Interviewer: What surface does this 70-residue minibinder cover on limonene-1,2-epoxide hydrolase from Mycobacteriaceae?

The target sequence is: MISTPDGTSTLADTQLPQPLSDFFTSWGVSFDELLDSFDLLTDRCQWIQRPIPTLTGPHAARRFLRLAHRILSLTTIDVDILRTSVNGHTVFVERIDHLRRADGSTIASAPVVGIIEFVDGQIVHWREYFDSLEFACRAMQTGAVHSAGGLARRVTQPWK

The starting binder is: NEPREAFVSLLTPAQREHYDRLVRKLEAKGPDDVDNIMEVAEDGLDEGRRTGDPDATAAAAFVFVVDYFL

The two are predicted to dock like this:
Amino acid sequence: MISTPDGTSTLADTQLPQPLSDFFTSWGVSFDELLDSFDLLTDRCQWIQRPIPTLTGPHAARRFLRLAHRILSLTTIDVDILRTSVNGHTVFVERIDHLRRADGSTIASAPVVGIIEFVDGQIVHWREYFDSLEFACRAMQTGAVHSAGGLARRVTQPWK
Amino acid sequence: NEPREAFVSLLTPAQREHYDRLVRKLEAKGPDDVDNIMEVAEDGLDEGRRTGDPDATAAAAFVFVVDYFL
């Protein structure tokens, strides 16, 4: 640290704590590993993604993910970490989430900024910002395209 | 609101009938509660799959995407 001799770990672009890095890596491995990774959350962890409703604890998060799996075919999420910063227990992560189906096709990709309170090896509070309207548009657009060659059982729209 | 109406306008009449029914259930339960949104969408999906009705299945998916994310 040449430009700031204080030597603190609060400087920009510090590496993620290893459990958080493993957490995001797990999302890309399999649906079961995606679900299992949410053991990192405390039971009272509020996962806040306004304007959408807050999910509290790993049980609610898994219920949401299981439903996304059934409805959108969400199977894995490939995460591209762009920037990170750590200040005490607070971790800032800018990333791109690529939501994938089992065949590797993309449901939607979303830039996300997350603010995680990481205490004693667990996520105790988690706030995220992303464009939910853009996500909904992309998910519906790819659903229509993905199902156009076969059995369209959800939403089938000509986009013009 | 405007974005929701734009999305809902994409439904066929048959899909719209199922969607409107699910939204009425959601409004009766309390539409701001995430557990209610997920329950209504899940129950609608299960019903559509059990009856082999793809319009009902699509409407349930629409509730999940539109009413949860918008």
């Amino acid at each position: 640290m040449i430009s700031t001799p204080d030597g603190t770990s609060t400087l920009a672009d510090t590496q993620l704590p290893q459990p958080l890095s493993d957490f995001f890596t797990s999302w890309g491995v399999s649906f079961d590993e995606l679900l299992d990774s949410f053991d990192l959350l405390t039971d009272r962890c509020q996962w806040i993604q306004r304007p959408i409703p807050t999910l509290t604890g790993p049980h609610a998060a898994r219920r949401f993910l299981r439903l996304a799996h059934r409805i959108l075919s969400l199977t894995t999420i490939d995460v591209d970490i762009l920037r990170t910063s750590v200040n005490g227990h607070t971790v800032f992560v800018e990333r791109i989430d690529h939501l994938r189906r089992a065949d590797g096709s993309t449901i939607a990709s979303a830039p996300v900024v997350g603010i995680i309170e990481f205490v004693d090896g667990q996520i105790v509070h988690w706030r995220e910002y992303f464009d939910s309207l853009e996500f909904a548009c992309r998910a519906m657009q790819t659903g229509a395209v993905h199902s156009a060659g076969g059995l369209a059982r959800r939403v089938t729209q000509p986009w013009k | 609101n405007e974005p929701r109406e734009a999305f809902v306008s994409l439904l066929t009449p048959a899909q719209r009938e199922h969607y409107d029914r699910l939204v009425r259930k959601l409004e009766a339960k309390g539409p701001d509660d995430v557990d209610n949104i997920m329950e209504v969408a899940e129950d609608g999906l299960d019903e559509g799959r059990r009856t082999g009705d793809p319009d009902a299945t699509a409407a349930a998916a629409f509730v999940f995407v539109v009413d949860y994310f918008l």

Designer: It covers a largely hydrophobic patch of helices and loops, edged by target arginines R63 and R70. All structures and outcomes here are computed predictions, and real binding may differ. Each trial builds on the baseline, the best design so far.

Interviewer: Take E42P+V65F, that is, E42→P + V65→F. Binder E42 touches target L67 and pairs with R70, while binder V65 contacts target A136 and M140. Is this variant a weaker or stronger partner?

Designer: Far weaker, the prediction suggests, with no reliable binding arrangement. Proline may disrupt helix 3, or phenylalanine may crowd the interface.

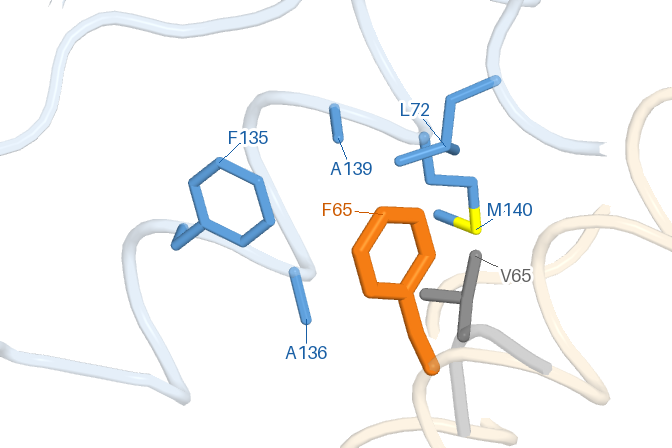
V65→F near target F135, A136 and M140, with the old side chain gray, the new orange and target residues blue. Each close-up shows one of several predicted models, with close polar atoms joined by dashes; some don't hold up in repeat predictions, and the text doesn't count them.

Interviewer: Binder A58 has no steady contact, while F69 touches target I52, F64 and F135 and makes a backbone hydrogen bond with S132. Would A58→D + F69→L compromise the hold?

Designer: Unlikely; the predicted hold stays about the same. The aspartate meets target H146, and leucine keeps target I52 and F135. Gains may offset losses, and neither change is kept.

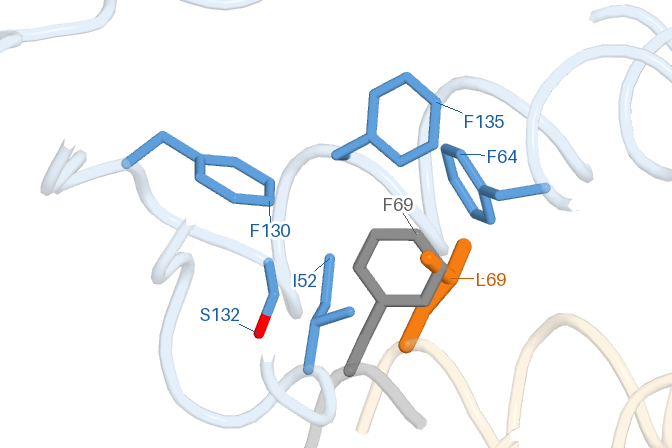
F69→L among target I52, F64, S132 and F135.

Interviewer: Binder L70 rests on target L133 and A136. Does the L70→E variant bind less or more avidly than the baseline?

Designer: Far less avidly, as modelled, and its placement becomes uncertain. Burying a charge against those nonpolar residues is probably costly.

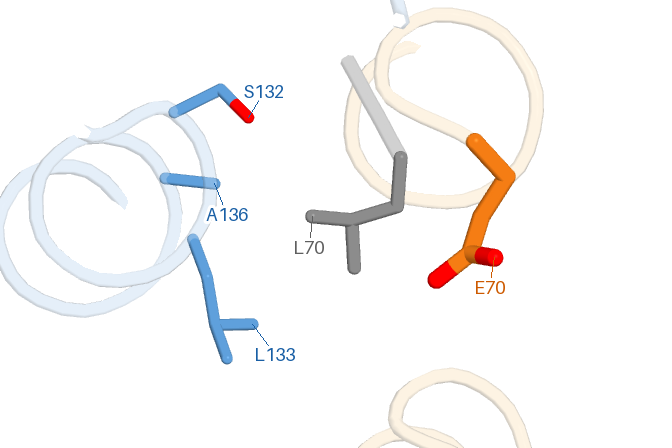
L70→E beside target S132, L133 and A136.

Interviewer: Binder L11 has no steady contact, and D46 forms a salt bridge with target R70. Would L11→F + D46→A leave it binding any differently?

Designer: Yes, more weakly, by prediction. Phenylalanine only grazes target M140, and alanine has no lasting partner. The lost salt bridge is the likelier cause, though the changes are not separated.

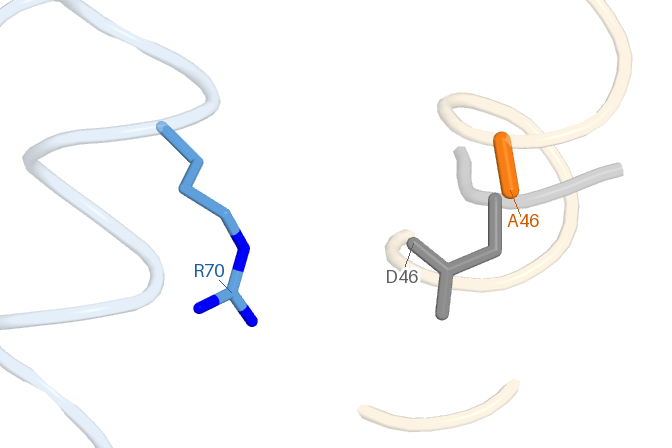
D46→A beside target R70.

Interviewer: Binder A41, in helix 3, hardly reaches target L67. Does A41→I make a weaker or stronger partner?

Designer: A far stronger one, the prediction suggests, and it becomes the baseline. Isoleucine settles against target L67, probably filling hydrophobic space that alanine leaves empty. Other contacts rearrange: binder E42 switches its salt bridge from target R70 to R63, and binder Y68 gains a backbone hydrogen bond with target I52.

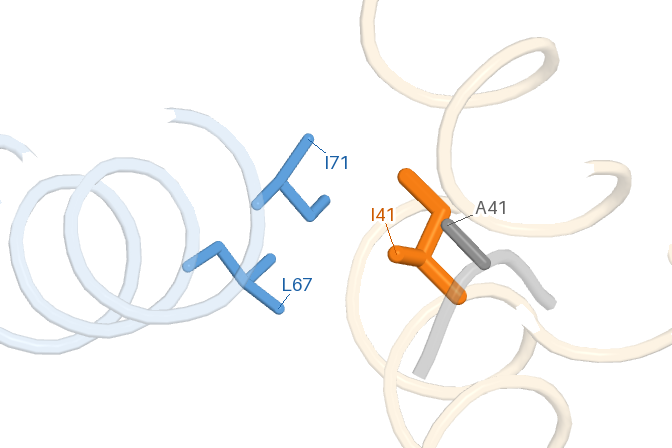
A41→I beside target L67 and I71.

Interviewer: Binder M38 lies against target R63, F64 and L67. Would M38→F loosen the hold?

Designer: Unlikely; the modelled hold is much the same, so methionine stays. The ring keeps those contacts and adds target L55, suggesting either hydrophobic side chain fits.

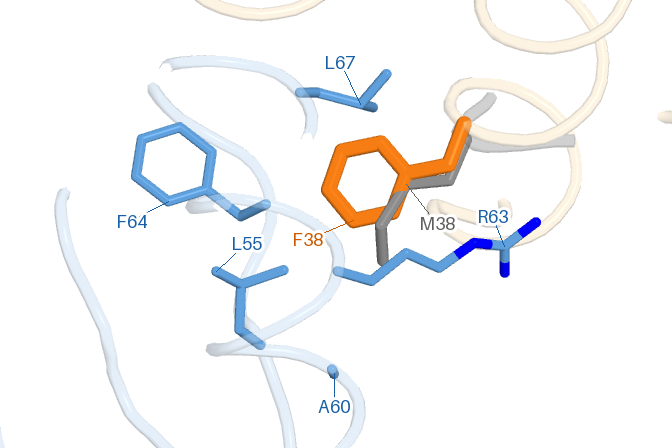
M38→F among target L55, R63, F64 and L67.

Interviewer: Binder Q15 and E39 just brush target L151 and R63, respectively. With Q15→S + E39→G, is binding less or more avid?

Designer: About equally avid, as computed. Serine skims target G150 and glycine skims target R63. Both positions seem peripheral, and the baseline stands.

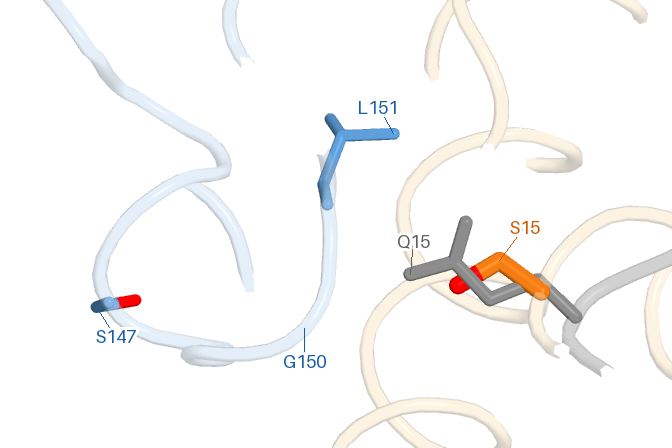
Q15→S near target S147, G150 and L151.

Interviewer: Binder E42 pairs with target R63 and leans on L67. Would E42→Y alter binding?

Designer: Yes, it is predicted to be far weaker. Tyrosine still touches target L67 but cannot form the salt bridge, so the negative charge probably matters. The ring's bulk may also hurt.

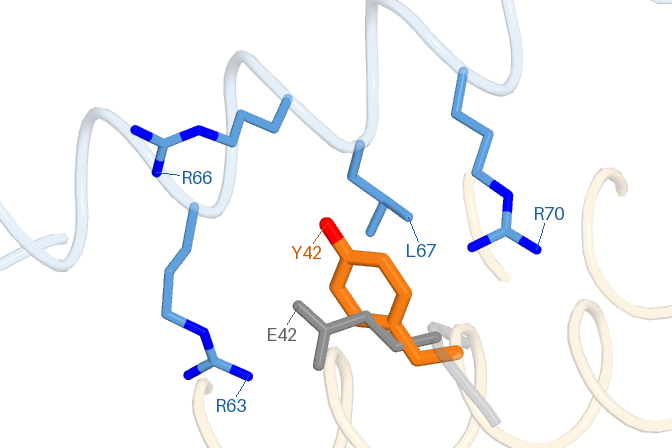
E42→Y among target R63, R66, L67 and R70.

Interviewer: Binder L10 touches target V155. Binder Y68 contacts target I52, P53 and F64, with a backbone bond to I52. Is the L10→Q + Y68→M variant a weaker or stronger partner?

Designer: Stronger, it appears from the prediction, and both changes join the baseline. Glutamine adds a hydrogen bond to the backbone of target V155. Methionine keeps the backbone bond and the contacts with target P53 and F64, while binder M38 gains target L55 and binder F69 regains target F64. Better overall packing may explain it, but neither change can take sole credit.

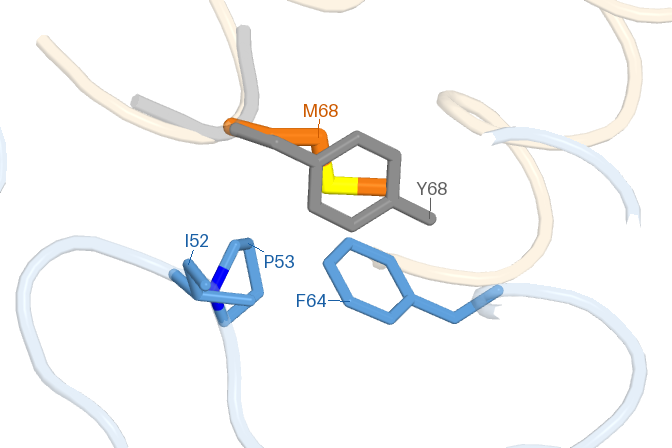
Y68→M beside target I52, P53 and F64.

Interviewer: With binder M68 now against target P53 and F64, would M68→F compromise the hold?

Designer: Unlikely; it is expected to stay about level, and methionine remains. Phenylalanine keeps those contacts and the backbone bond, and also nestles against target I52. This site seems to accept either nonpolar shape.

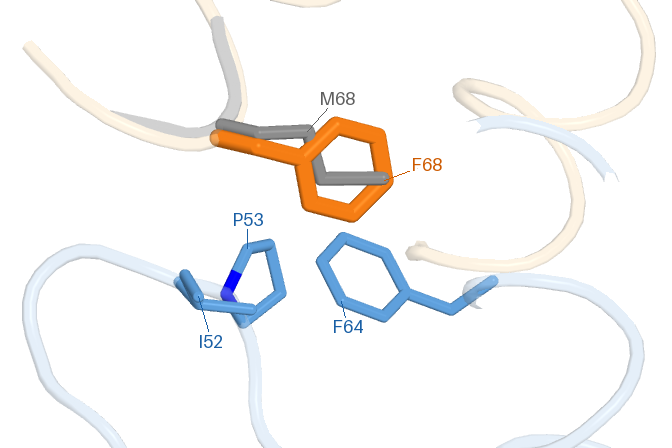
M68→F beside target I52, P53 and F64.

Interviewer: Binder M38 now touches target L55, R63, F64 and L67. On this baseline, does M38→F give less or more avid binding?

Designer: Equally avid, roughly, in the prediction. The ring covers the same residues, apparently offering little beyond methionine, and is not kept.

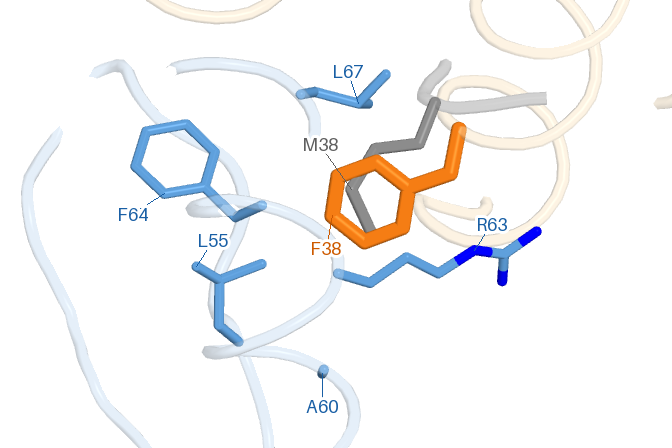
M38→F near target L55, A60, R63, F64 and L67.

Interviewer: Binder E39 makes only glancing contact with target R63. Would E39→D leave it binding any differently?

Designer: No, essentially no differently, as modelled, so E39 stays. Aspartate does form a salt bridge with target R63, but binder D35 and E42 already pair with that arginine, so another acid may add little.

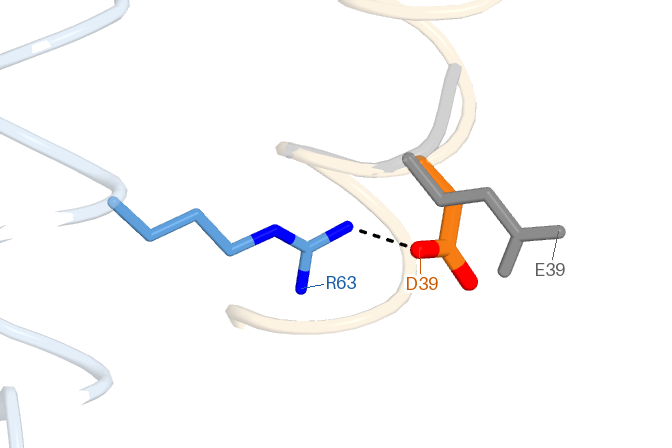
E39→D beside target R63.

Interviewer: Binder F7 sits against target A136, C137, M140 and V155, while binder I37 grazes target P53. Does F7→Y + I37→R make a weaker or stronger partner?

Designer: Weaker, by prediction. Tyrosine retains only target C137 and M140, and arginine finds no steady contact. The hydroxyl may suit this hydrophobic patch poorly, though the added positive charge could also be responsible.

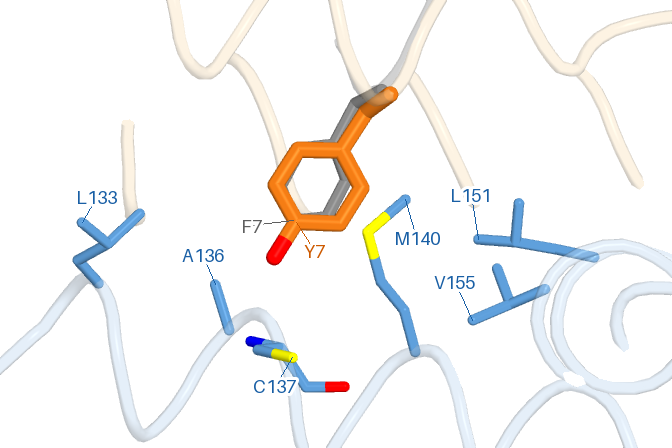
F7→Y among target A136, C137, M140 and V155.

Interviewer: Binder L45 contacts target R70 and I71, and binder L70 contacts target L133. Would L45→P + L70→Q compromise the hold?

Designer: Yes, severely, according to the prediction. The binder shifts, with proline scarcely reaching target I71 and glutamine only brushing target P51. Proline probably distorts helix 3, while glutamine gives up a hydrophobic contact; either could do the damage.

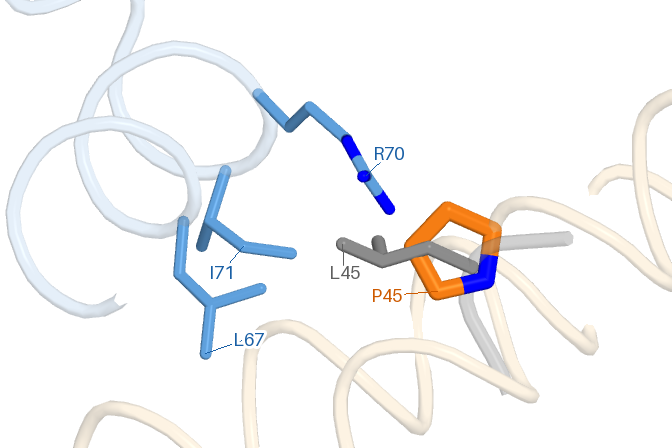
L45→P near target L67, R70 and I71.

Interviewer: Back to binder F7, on target A136, C137, M140 and V155. Does the F7→M variant bind less or more avidly?

Designer: About equally avidly, as computed, so F7 stays. Methionine loses target V155 but keeps the others, suggesting that nonpolar bulk matters more here than an aromatic ring.

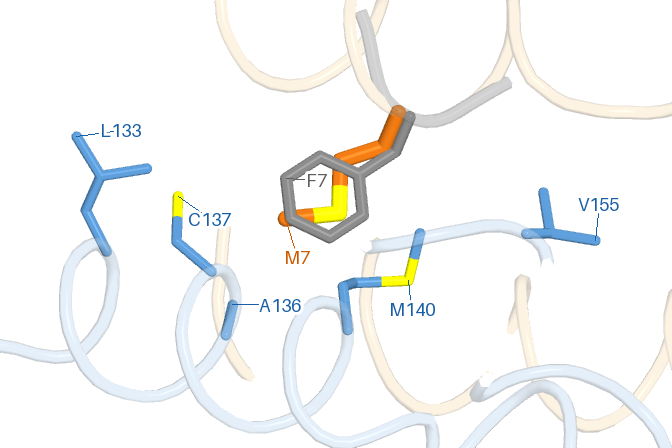
F7→M among target A136, C137, M140 and V155.

Interviewer: Binder Q10 touches target V155 and hydrogen bonds to its backbone. Would Q10→F alter binding?

Designer: No, predicted binding is essentially unchanged, and Q10 stays. Phenylalanine gives up the hydrogen bond but lies against target V155 and P158, which may compensate.

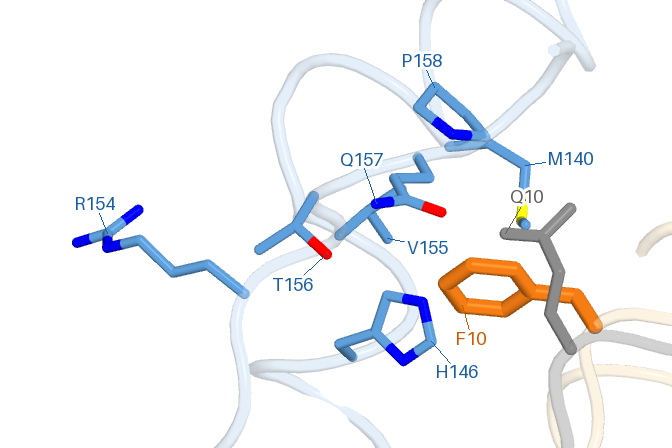
Q10→F near target R154, V155 and P158.

Interviewer: Which design comes out best overall?

Designer: The one carrying L10→Q + A41→I + Y68→M, predicted to bind far better than the start.

Its sequence is: NEPREAFVSQLTPAQREHYDRLVRKLEAKGPDDVDNIMEVIEDGLDEGRRTGDPDATAAAAFVFVVDMFL

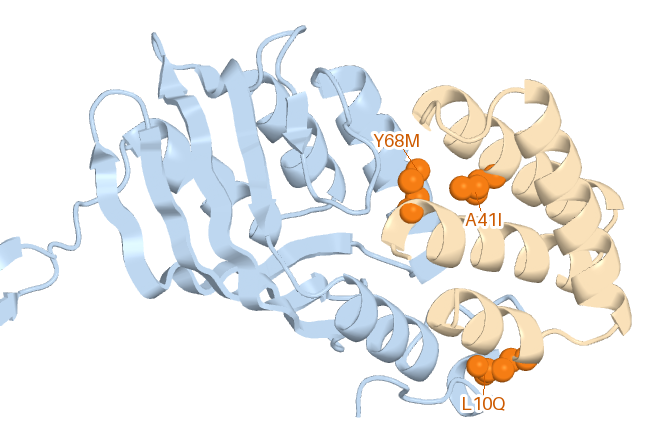
The final complex, with the target pale blue, the binder pale orange and side chains that differ from the start as orange spheres.

Interviewer: So what does this target want from a binder?

Designer: The predictions favor broad hydrophobic coverage. The clearest gain is isoleucine over alanine at binder position 41, against target L67. Methionine or phenylalanine serves at binder positions 7, 38 and 68, and glutamine or phenylalanine at 10. Binder L45, F62, F64, V65, F69 and L70 extend the nonpolar face, although the case for F62 and F64 rests on contacts alone.

They also favor acids at binder position 42 and probably 46, facing target R63 and R70, while an extra salt bridge from position 39 brings no clear benefit. They disfavor glutamate at binder position 70 and tyrosine at 42. Proline in helix 3 and tyrosine at binder position 7 also look best avoided, though that evidence comes only from paired changes.